The target, a GNAT family N-acetyltransferase from Enterobacterales: MEILAKSPKNCSADELKLFEELVFMGDEVDPNGLKDRILNAEQLFFIKEDKYVGIAALKRPKKSYKSDVFYKAGSSDEDKYEYEIGWIYIIEEERENGYGGMLMDSISNYLSNNSSSKACFGTVRENNTGMQRLFAKHGFSKVGHSYNSTRGEYSLVLYVPYV

The starting binder, a nanobody: QVQLQESGGGLVQAGGSLRLSCAASGSISNFLSLDWDRQAPGKQRELVATIYLSGITVYADSVKGRFTISRDNAKNTVYLQMNSLKPEDTAVYYCNAIKKRGGGLSDNYWGQGTQVTVSS

Computed backbone of the complex, before any changes:
């Protein structure tokens, strides 16, 4: 098992295409402009066993988007959290092997070495209990109340590191 | 619903070559990955090679430099070219594919396998 952590500019074109394909497997993002958003990430993470089985990213969200997320959740603390953890996806048949936790640990290690381990947030669908447990187990807590997605049909909850 | 059918297995002498084919009953152009796995008698199934939609390939250390995975989207077929075969390559070879279903879920398709036997 190997975790590869790279900024987008250090990825090959094939690695960026693979990352994008794995994001689409998760079915959680607007496909329009996705490649540009991936190129703007702070760090991309891959898990490779005998093959690539999962991804995550440390994203650099726009200020307007971040302010909207915190406002909708009922928090004014958005300036504490520079980065967004997102695009966490593990191939379905490889789940329950602890890979989500390993990705979260790698993100925390990156932040500890390059910024602050507490300078990040995440948003999770309210009905995604597995992802909520992952964040809770890795030192995050829910903030405020659930809110509706901009496009939609689902509710989101905001997670930030414990104080 | 996609079905996978392997072919091209058989008996070959050590040092020989075989080309396995895996024909899909539908389009493979939107699959995340297509794999060849193998299982020898009394052994666990192991990954031999993977090809992703991106074109990235991954090989088991035991076959690097001898085996080549490829795909032909127009024919909905995945190939495994096996050169410099060794007796330890003897196994049933399985084709496996992963396709997006939606909502973060995937469909996993397996073929029934094709026997490869390498004699010394």
């Amino acid at each position: 098992m190997e975790i590869l952590a790279k900024s987008p500019k250090n990825c090959s074109a094939d690695e960026l295409k693979l990352f994008e394909e794995l994001v689409f497997m998760g079915d959680e993002v607007d496909p329009n402009g996705l490649k540009d958003r991936i190129l703007n990430a702070e760090q991309l993470f891959f898990i490779k066993e005998d093959k690539y089985v999962g991804i995550a990213a440390l994203k650099r969200p726009k200020k307007s988007y971040k302010s909207d997320v915190f406002y909708k959740a009922g928090s004014s603390d958005e300036d504490k959290y520079e980065y967004e953890i997102g695009w966490i996806y593990i191939i379905e048949e490889e789940r329950e092997n602890g890979y989500g936790g390993m990705l979260m640990d790698s993100i925390s290690n990156y932040l500890s070495n390059n910024s602050s381990s507490k300078a990040c947030f995440g948003t999770v669908r309210e009905n995604n209990t597995g992802m909520q447990r992952l964040f809770a187990k890795h030192g995050f807590s829910k903030v405020g109340h659930s809110y509706n997605s901009t496009r939609g049909e689902y509710s989101l909850v905001l997670y930030v590191p414990y104080v | 619903q996609v079905q996978l059918q392997e072919s091209g297995g058989g008996l070959v002498q050590a040092g020989g070559s075989l080309r396995l084919s895996c024909a899909a009953s539908g389009s493979i152009s939107n699959f995340l990955s297509l794999d060849w796995d193998r299982q020898a008698p009394g052994k666990q199934r192991e990954l031999v090679a993977t090809i992703y939609l991106s074109g990235i390939t991954v090989y088991a250390d035991s076959v690097k430099g001898r085996f080549t995975i490829s795909r032909d989207n127009a024919k909905n077929t995945v190939y495994l070219q096996m050169n410099s075969l060794k007796p330890e390559d003897t196994a049933v070879y399985y084709c496996n594919a992963i396709k997006k279903r939606g909502g973060g879920l995937s469909d996993n398709y397996w073929g029934q396998g094709t026997q490869v036997t390498v004699s010394s």

The site comprised a helical stretch of the target from Asp14 to Gly26, a strand and loop bearing Lys48, Asp50, Lys51 and Tyr52, and a segment from Tyr89 to Arg95 that included the acidic pair Glu92 and Glu93. The binder's CDR2 lay against target Leu18, Glu21 and Tyr52, CDR1 reached Leu22, Met25 and Lys51, and CDR3 extended from Phe24 to the acidic pair. Numbering is sequential along each chain, not by antibody convention, and both chains have a Tyr52.

All complexes were modeled, and all outcomes are predictions rather than measurements. Each mutant was made from and compared with the best design up to that point, called the parent.

The mutant Leu32→Val/Gly102→Arg had far lower predicted affinity than the parent. In CDR1, Leu32 had rested on a hydrophobic patch of target Leu22, Met25 and Ile91, while Gly102 in CDR3 had no lasting contact. Valine may have been too short for the patch, but the mutant could not be placed reliably, and the arginine may also have contributed.

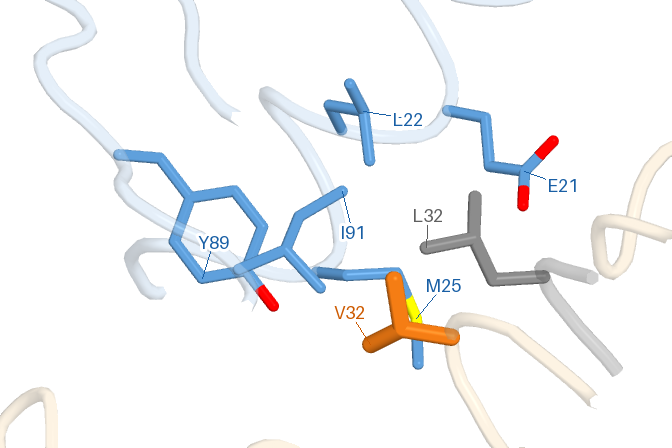
Binder Leu32→Val beside target Leu22, Met25 and Ile91, with the old side chain gray, the new one orange and target residues blue. Only one of the repeated predictions is pictured each time, with dashes for its possible hydrogen bonds; the text follows the consensus of the predictions, so the two can differ.

Ser54→Arg/Gly104→Pro was predicted to make a much worse binder. Ser54 in CDR2 had fitted against target Lys17 and Leu18, its backbone hydrogen-bonded to Glu21, and the backbone of Gly104 in CDR3 had bonded to target Arg95. No dependable pose emerged. Either arginine's bulk or proline's rigidity could have disturbed these close backbone approaches.

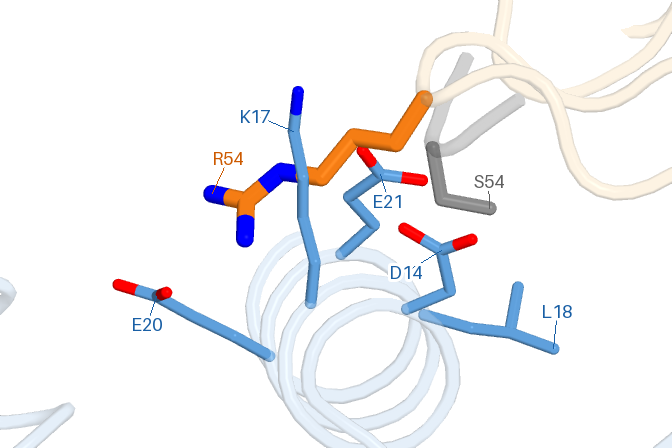
Ser54→Arg, overlaid on the parent's pose, near target Lys17, Leu18 and Glu21.

Computed affinity following Leu34→Met/Val58→Ile/Lys100→Arg/Ser106→Thr turned out higher, and this mutant became the parent. In CDR3, Arg100 kept lysine's contacts with target Phe24 and Met25 and added a salt bridge to Asp27. Thr106 retained serine's hydrogen bonds to target Glu92 and Glu93 and made a further one to Glu92. Ile58 in CDR2 lay on target Lys48 and Tyr52 as valine had, and position 34 in CDR1 still made no consistent contact. Elsewhere, the binder's Gly104 gained a backbone bond to target Tyr89, while its Leu47 and Thr50 lost their packing on target Lys51. The new polar contacts plausibly helped, though no single edit could be credited.

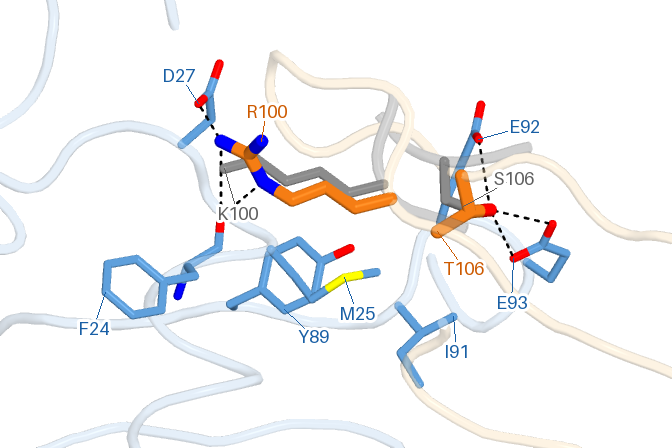
Lys100→Arg/Ser106→Thr with target Phe24, Met25, Asp27, Glu92 and Glu93.

Applied to the new parent, Ser54→Asp strongly disfavored predicted binding. The model no longer settled on a complex. Aspartate would bring a negative charge close to target Glu21, the partner of this residue's backbone, which suggests that the position needed a small, uncharged side chain.

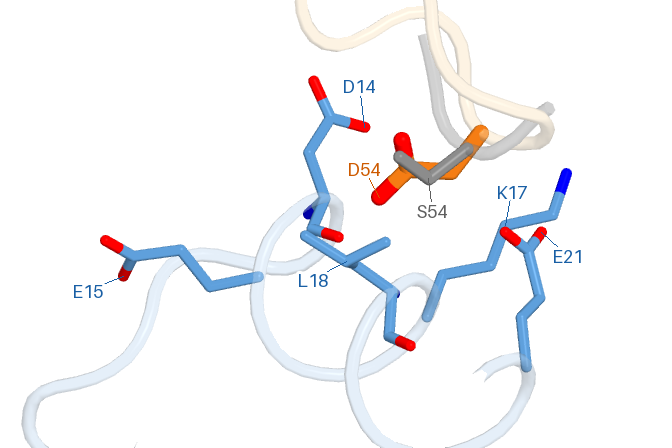
Ser54→Asp, overlaid on the parent's pose, near target Lys17, Leu18 and Glu21.

Checked in silico, binder Tyr52→Phe looked like a severe downgrade. This CDR2 tyrosine had packed against target Leu18 and Tyr52 and hydrogen-bonded to the latter's backbone. Phenylalanine lacks only the hydroxyl, yet the pose became uncertain, so that bond was probably an anchor.

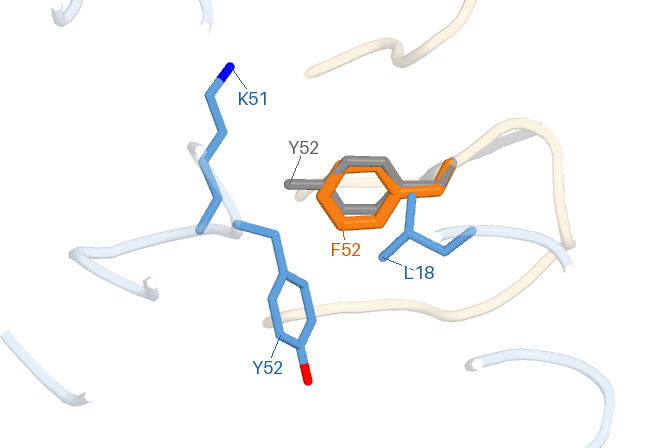
Binder Tyr52→Phe, overlaid on the parent's pose, beside target Leu18, Lys51 and Tyr52.

The CDR2 mutant Thr50→Lys/Ser54→Tyr had much lower modeled affinity. Thr50 had only grazed target Lys51, where another lysine might be repelled, and tyrosine might not fit serine's place against the target helix. Without a credible complex, the two effects could not be separated.

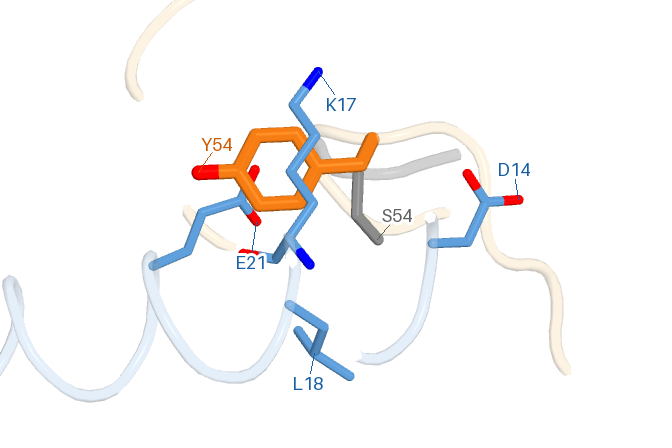
Ser54→Tyr, overlaid on the parent's pose, near target Asp14, Lys17, Leu18 and Glu21.

Leu32→Lys/Asn96→Val/Gly103→Ser/Leu105→Ala was predicted to be a far poorer binder. Its placement was unresolved, but a charge in place of Leu32 would suit the target's hydrophobic patch badly. The CDR3 edits may have added to the loss: Asn96 had brushed target Lys51, the Gly103 backbone had bonded to target Asp27, and Leu105 had leaned on target Glu92.

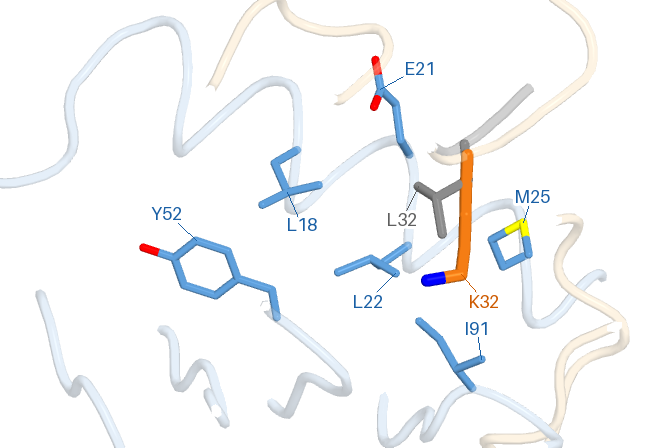
Leu32→Lys, overlaid on the parent's pose, near target Leu22, Met25 and Ile91.

Predicted affinity after Ser33→Arg came out higher, and the edit was carried forward. The CDR1 serine had scarcely reached target Lys51, whereas arginine packed against it despite their like charges. Binder Leu47 and Thr50 also regained their packing on that lysine, although Leu32 lost contact with target Ile91. Closer packing apparently outweighed the repulsion, perhaps because binder Asp35 already offset the lysine's charge through a salt bridge.

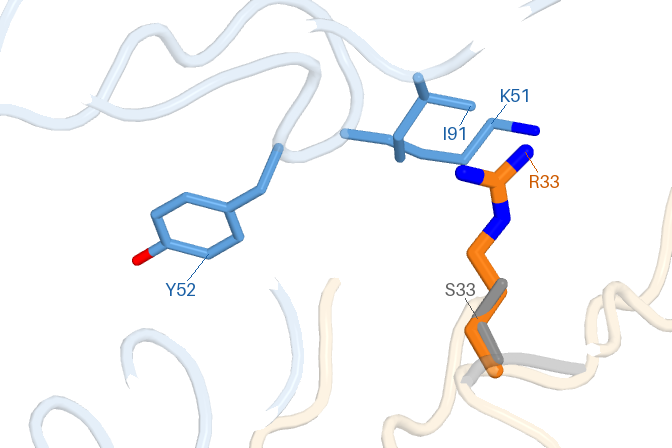
Ser33→Arg with target Lys51, Tyr52 and Ile91.

Introduced into this parent, Leu32→Tyr/Arg100→Val heavily disfavored modeled binding. Leu32 had touched target Leu22 and Met25, and Arg100 had engaged target Phe24, Met25 and Asp27. No convincing arrangement remained. A ring may have crowded the first position, while valine would lack both reach and charge at the second.

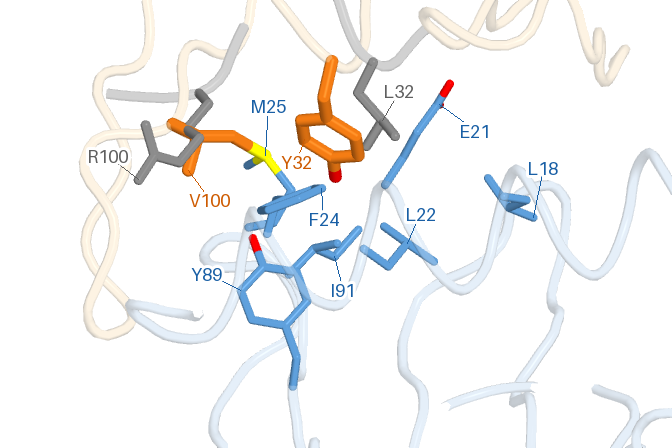
Leu32→Tyr/Arg100→Val with target Leu22, Phe24 and Met25.

In silico, binder Tyr52→Ser/Leu105→Val looked like a major step down. The pose was again indeterminate. Serine has a hydroxyl, but presumably could neither carry it to the backbone of target Tyr52 nor cover Leu18. The cost of shortening Leu105, which had rested on target Glu92, was not isolated.

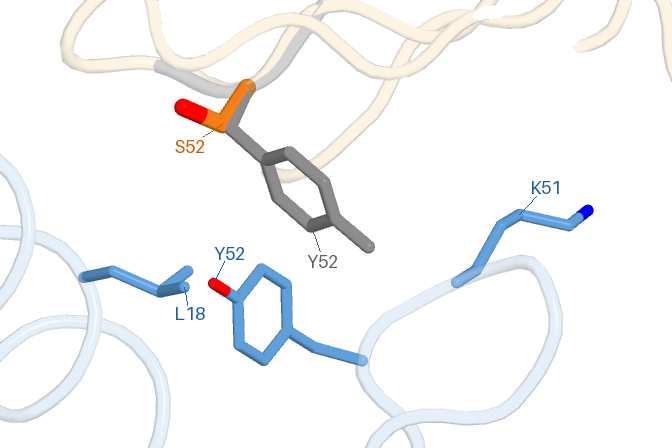
Binder Tyr52→Ser, overlaid on the parent's pose, beside target Leu18, Lys51 and Tyr52.

The mutant Tyr52→Asn/Gly104→Tyr fell far below the parent in computed affinity. Asparagine offered polarity without the ring that had met target Leu18 and Tyr52. Gly104 had bonded through its backbone to target Tyr89 and Arg95, an approach that a large side chain might obstruct. No reliable structure was available to confirm either reading.

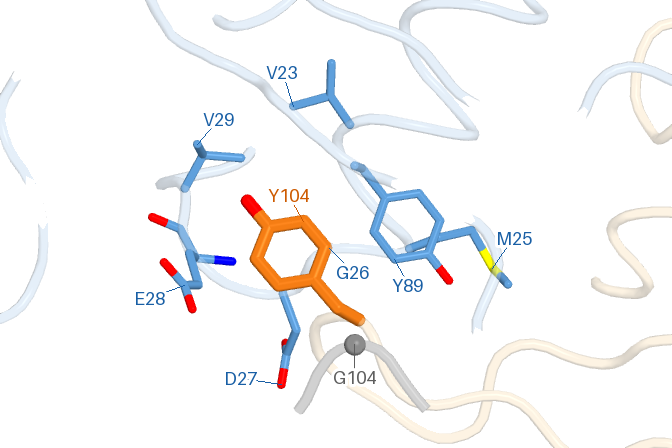
Gly104→Tyr, overlaid on the parent's pose, near target Gly26, Asp27 and Tyr89.

Arg100→His/Thr106→Ser was predicted to bind much worse. His100 still packed on target Phe24, Met25 and Asp27, but the salt bridge was gone, and its hydrogen bond went to the backbone of Met25 instead of Phe24. Ser106 gave up threonine's side-chain bond to target Glu92. Binder Gly104 also lost its bond to target Tyr89, and Thr50 its packing on target Lys51. The decline probably reflected these losses together.

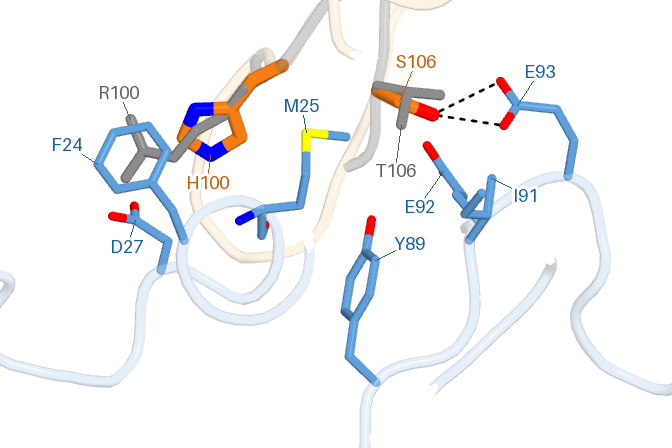
Arg100→His/Thr106→Ser with target Phe24, Met25, Asp27, Glu92 and Glu93.

Modeled affinity following Ile98→Leu/Asn108→His turned out higher, and both CDR3 edits entered the parent. Ile98 had made only glancing contact with target Met25 and Glu93, whereas leucine, branched farther from the backbone, packed on Ile91. His108 hydrogen-bonded to target Glu93, which asparagine had hardly touched in the parent. Either firmer contact, or both, could account for the gain.

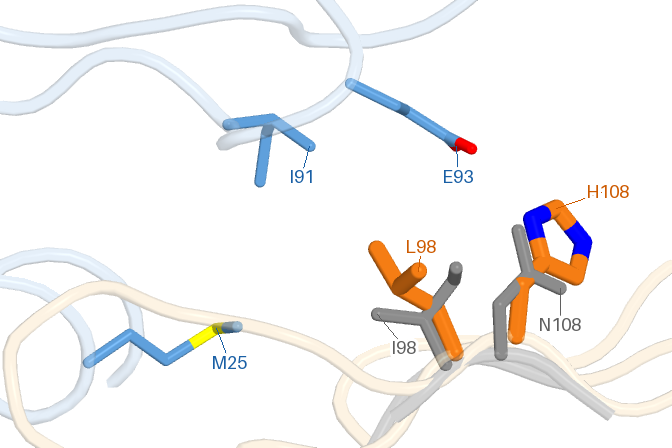
Ile98→Leu/Asn108→His with target Met25, Ile91 and Glu93.

Applied to that parent, Leu53→Ile/Ile58→Lys/Arg100→Gly/Thr106→Ser sharply disfavored predicted binding. In CDR2, Leu53 had lain against target Glu21 and Ile58 against target Tyr52, where a lysine might be repelled by nearby Lys48 and Lys51. Glycine removed the side chain covering target Phe24 and Met25, and serine put a bond to Glu92 at risk. The mutant had no well-defined pose, and the loss could not be apportioned.

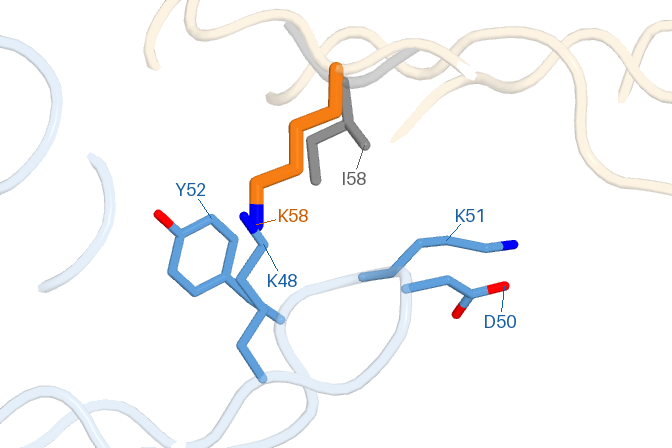
Ile58→Lys, overlaid on the parent's pose, near target Lys48, Asp50, Lys51 and Tyr52.

Checked computationally, Gly55→Tyr looked like a downgrade. The CDR2 glycine had just skimmed target Asp14, and tyrosine found no stable partner. The contacts did not explain the result, though glycine may have suited the shape of the loop.

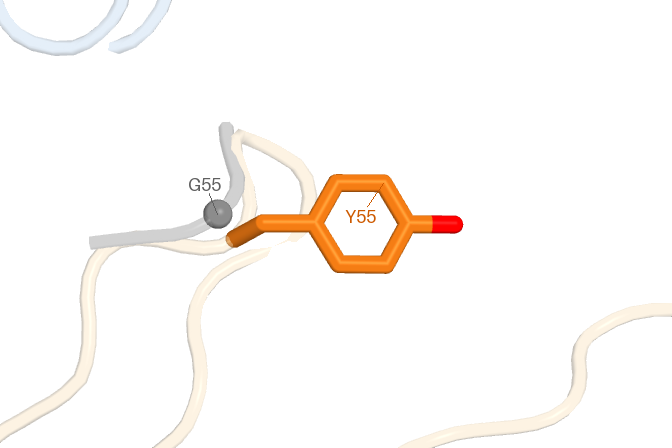
Binder Gly55→Tyr, with no target residue close enough to be drawn.

The mutant Tyr52→Arg/Gly104→Ile had far lower predicted affinity than the parent, and its position on the target was uncertain. Arginine is long and can donate hydrogen bonds, but probably could not reproduce the fit of the binder's tyrosine against target Leu18 and Tyr52. Branched isoleucine may also have hindered the backbone bonds that Gly104 had made to target Tyr89 and Arg95.

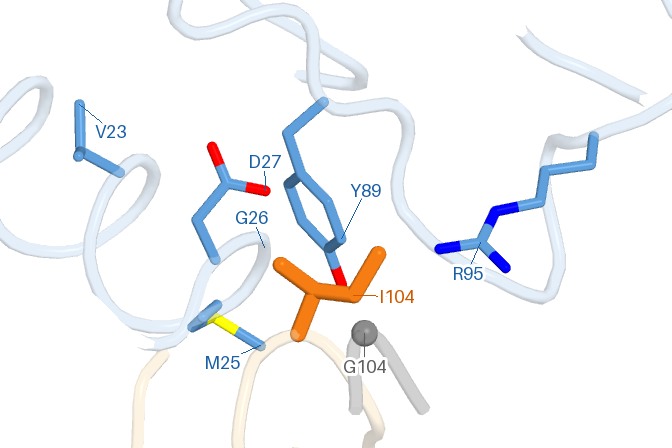
Gly104→Ile, overlaid on the parent's pose, near target Gly26, Asp27, Tyr89 and Arg95.

Arg100→Thr was expected to make a worse binder. In this parent, Arg100 packed on target Phe24 and Met25 without its earlier salt bridge, and threonine kept only Met25. This single edit suggested that reaching Phe24 was part of the value of a long side chain here.

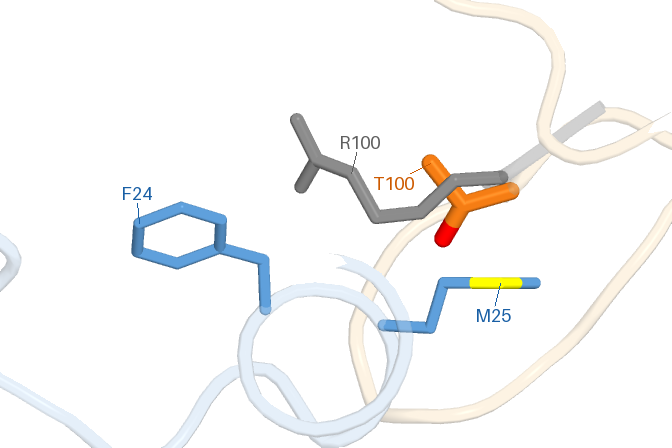
Arg100→Thr with target Phe24 and Met25.

Computed affinity following binder Tyr52→Thr/Arg100→Asp turned out much lower. No trustworthy complex was obtained. Threonine was presumably too short to replace tyrosine's packing and its bond to the backbone of target Tyr52. Aspartate would shorten the reach toward target Phe24 and Met25 while bringing a like charge near Asp27, so either edit could have caused the loss.

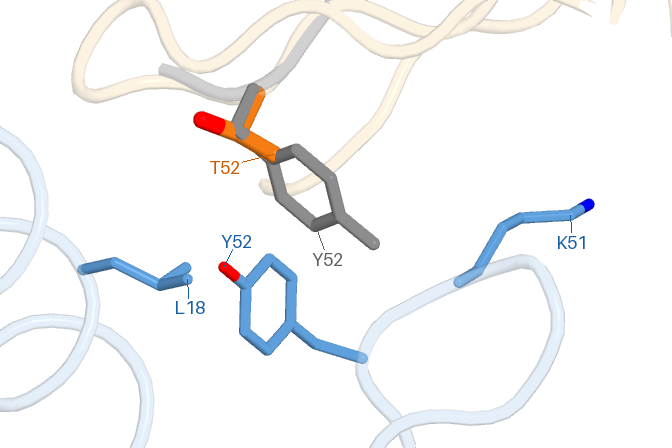
Binder Tyr52→Thr, overlaid on the parent's pose, beside target Leu18, Lys51 and Tyr52.

The best design overall carried Ser33→Arg/Leu34→Met/Val58→Ile/Ile98→Leu/Lys100→Arg/Ser106→Thr/Asn108→His and was predicted to bind far better than the starting nanobody. Its interface was modeled with confidence and included salt bridges from binder Arg33 to target Glu93 and from binder Arg101 to target Glu92.

Its sequence: QVQLQESGGGLVQAGGSLRLSCAASGSISNFLRMDWDRQAPGKQRELVATIYLSGITIYADSVKGRFTISRDNAKNTVYLQMNSLKPEDTAVYYCNALKRRGGGLTDHYWGQGTQVTVSS

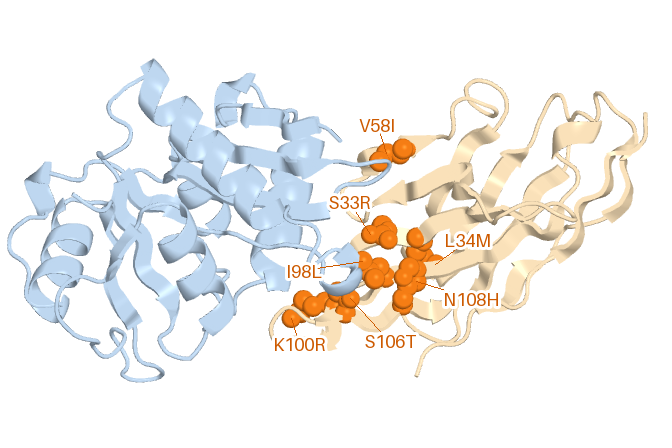
The whole final complex, with the target pale blue, the binder pale orange and the side chains that differ from the start as orange spheres.

Against this target, the predictions favored a binder anchored by tyrosine at position 52, with its ring on target Leu18 and Tyr52 and its hydroxyl bonded to the latter's backbone. They also favored a small, neutral serine at position 54 beside target Glu21, and glycine at 104, whose backbone met target Tyr89 and Arg95. Aliphatic side chains suited the hydrophobic surfaces: binder Leu32 on target Leu22 and Met25, Ile58 on target Tyr52, and Leu98 on target Ile91. Arginine was preferred at position 100, across target Phe24 and Met25, and at 33, where it joined binder Asp35 at target Lys51. The target's Glu92 and Glu93 were best matched by hydrogen-bond donors, threonine at 106 and histidine at 108.

The predictions disfavored replacing binder Tyr52, even with phenylalanine, as well as aspartate at 54, tyrosine at 55 and a short side chain at 100. Bulk at 54 or 104, replacement of Leu32, and lysine at 50 or 58 also appeared best avoided, although those edits were tested only in combination with others.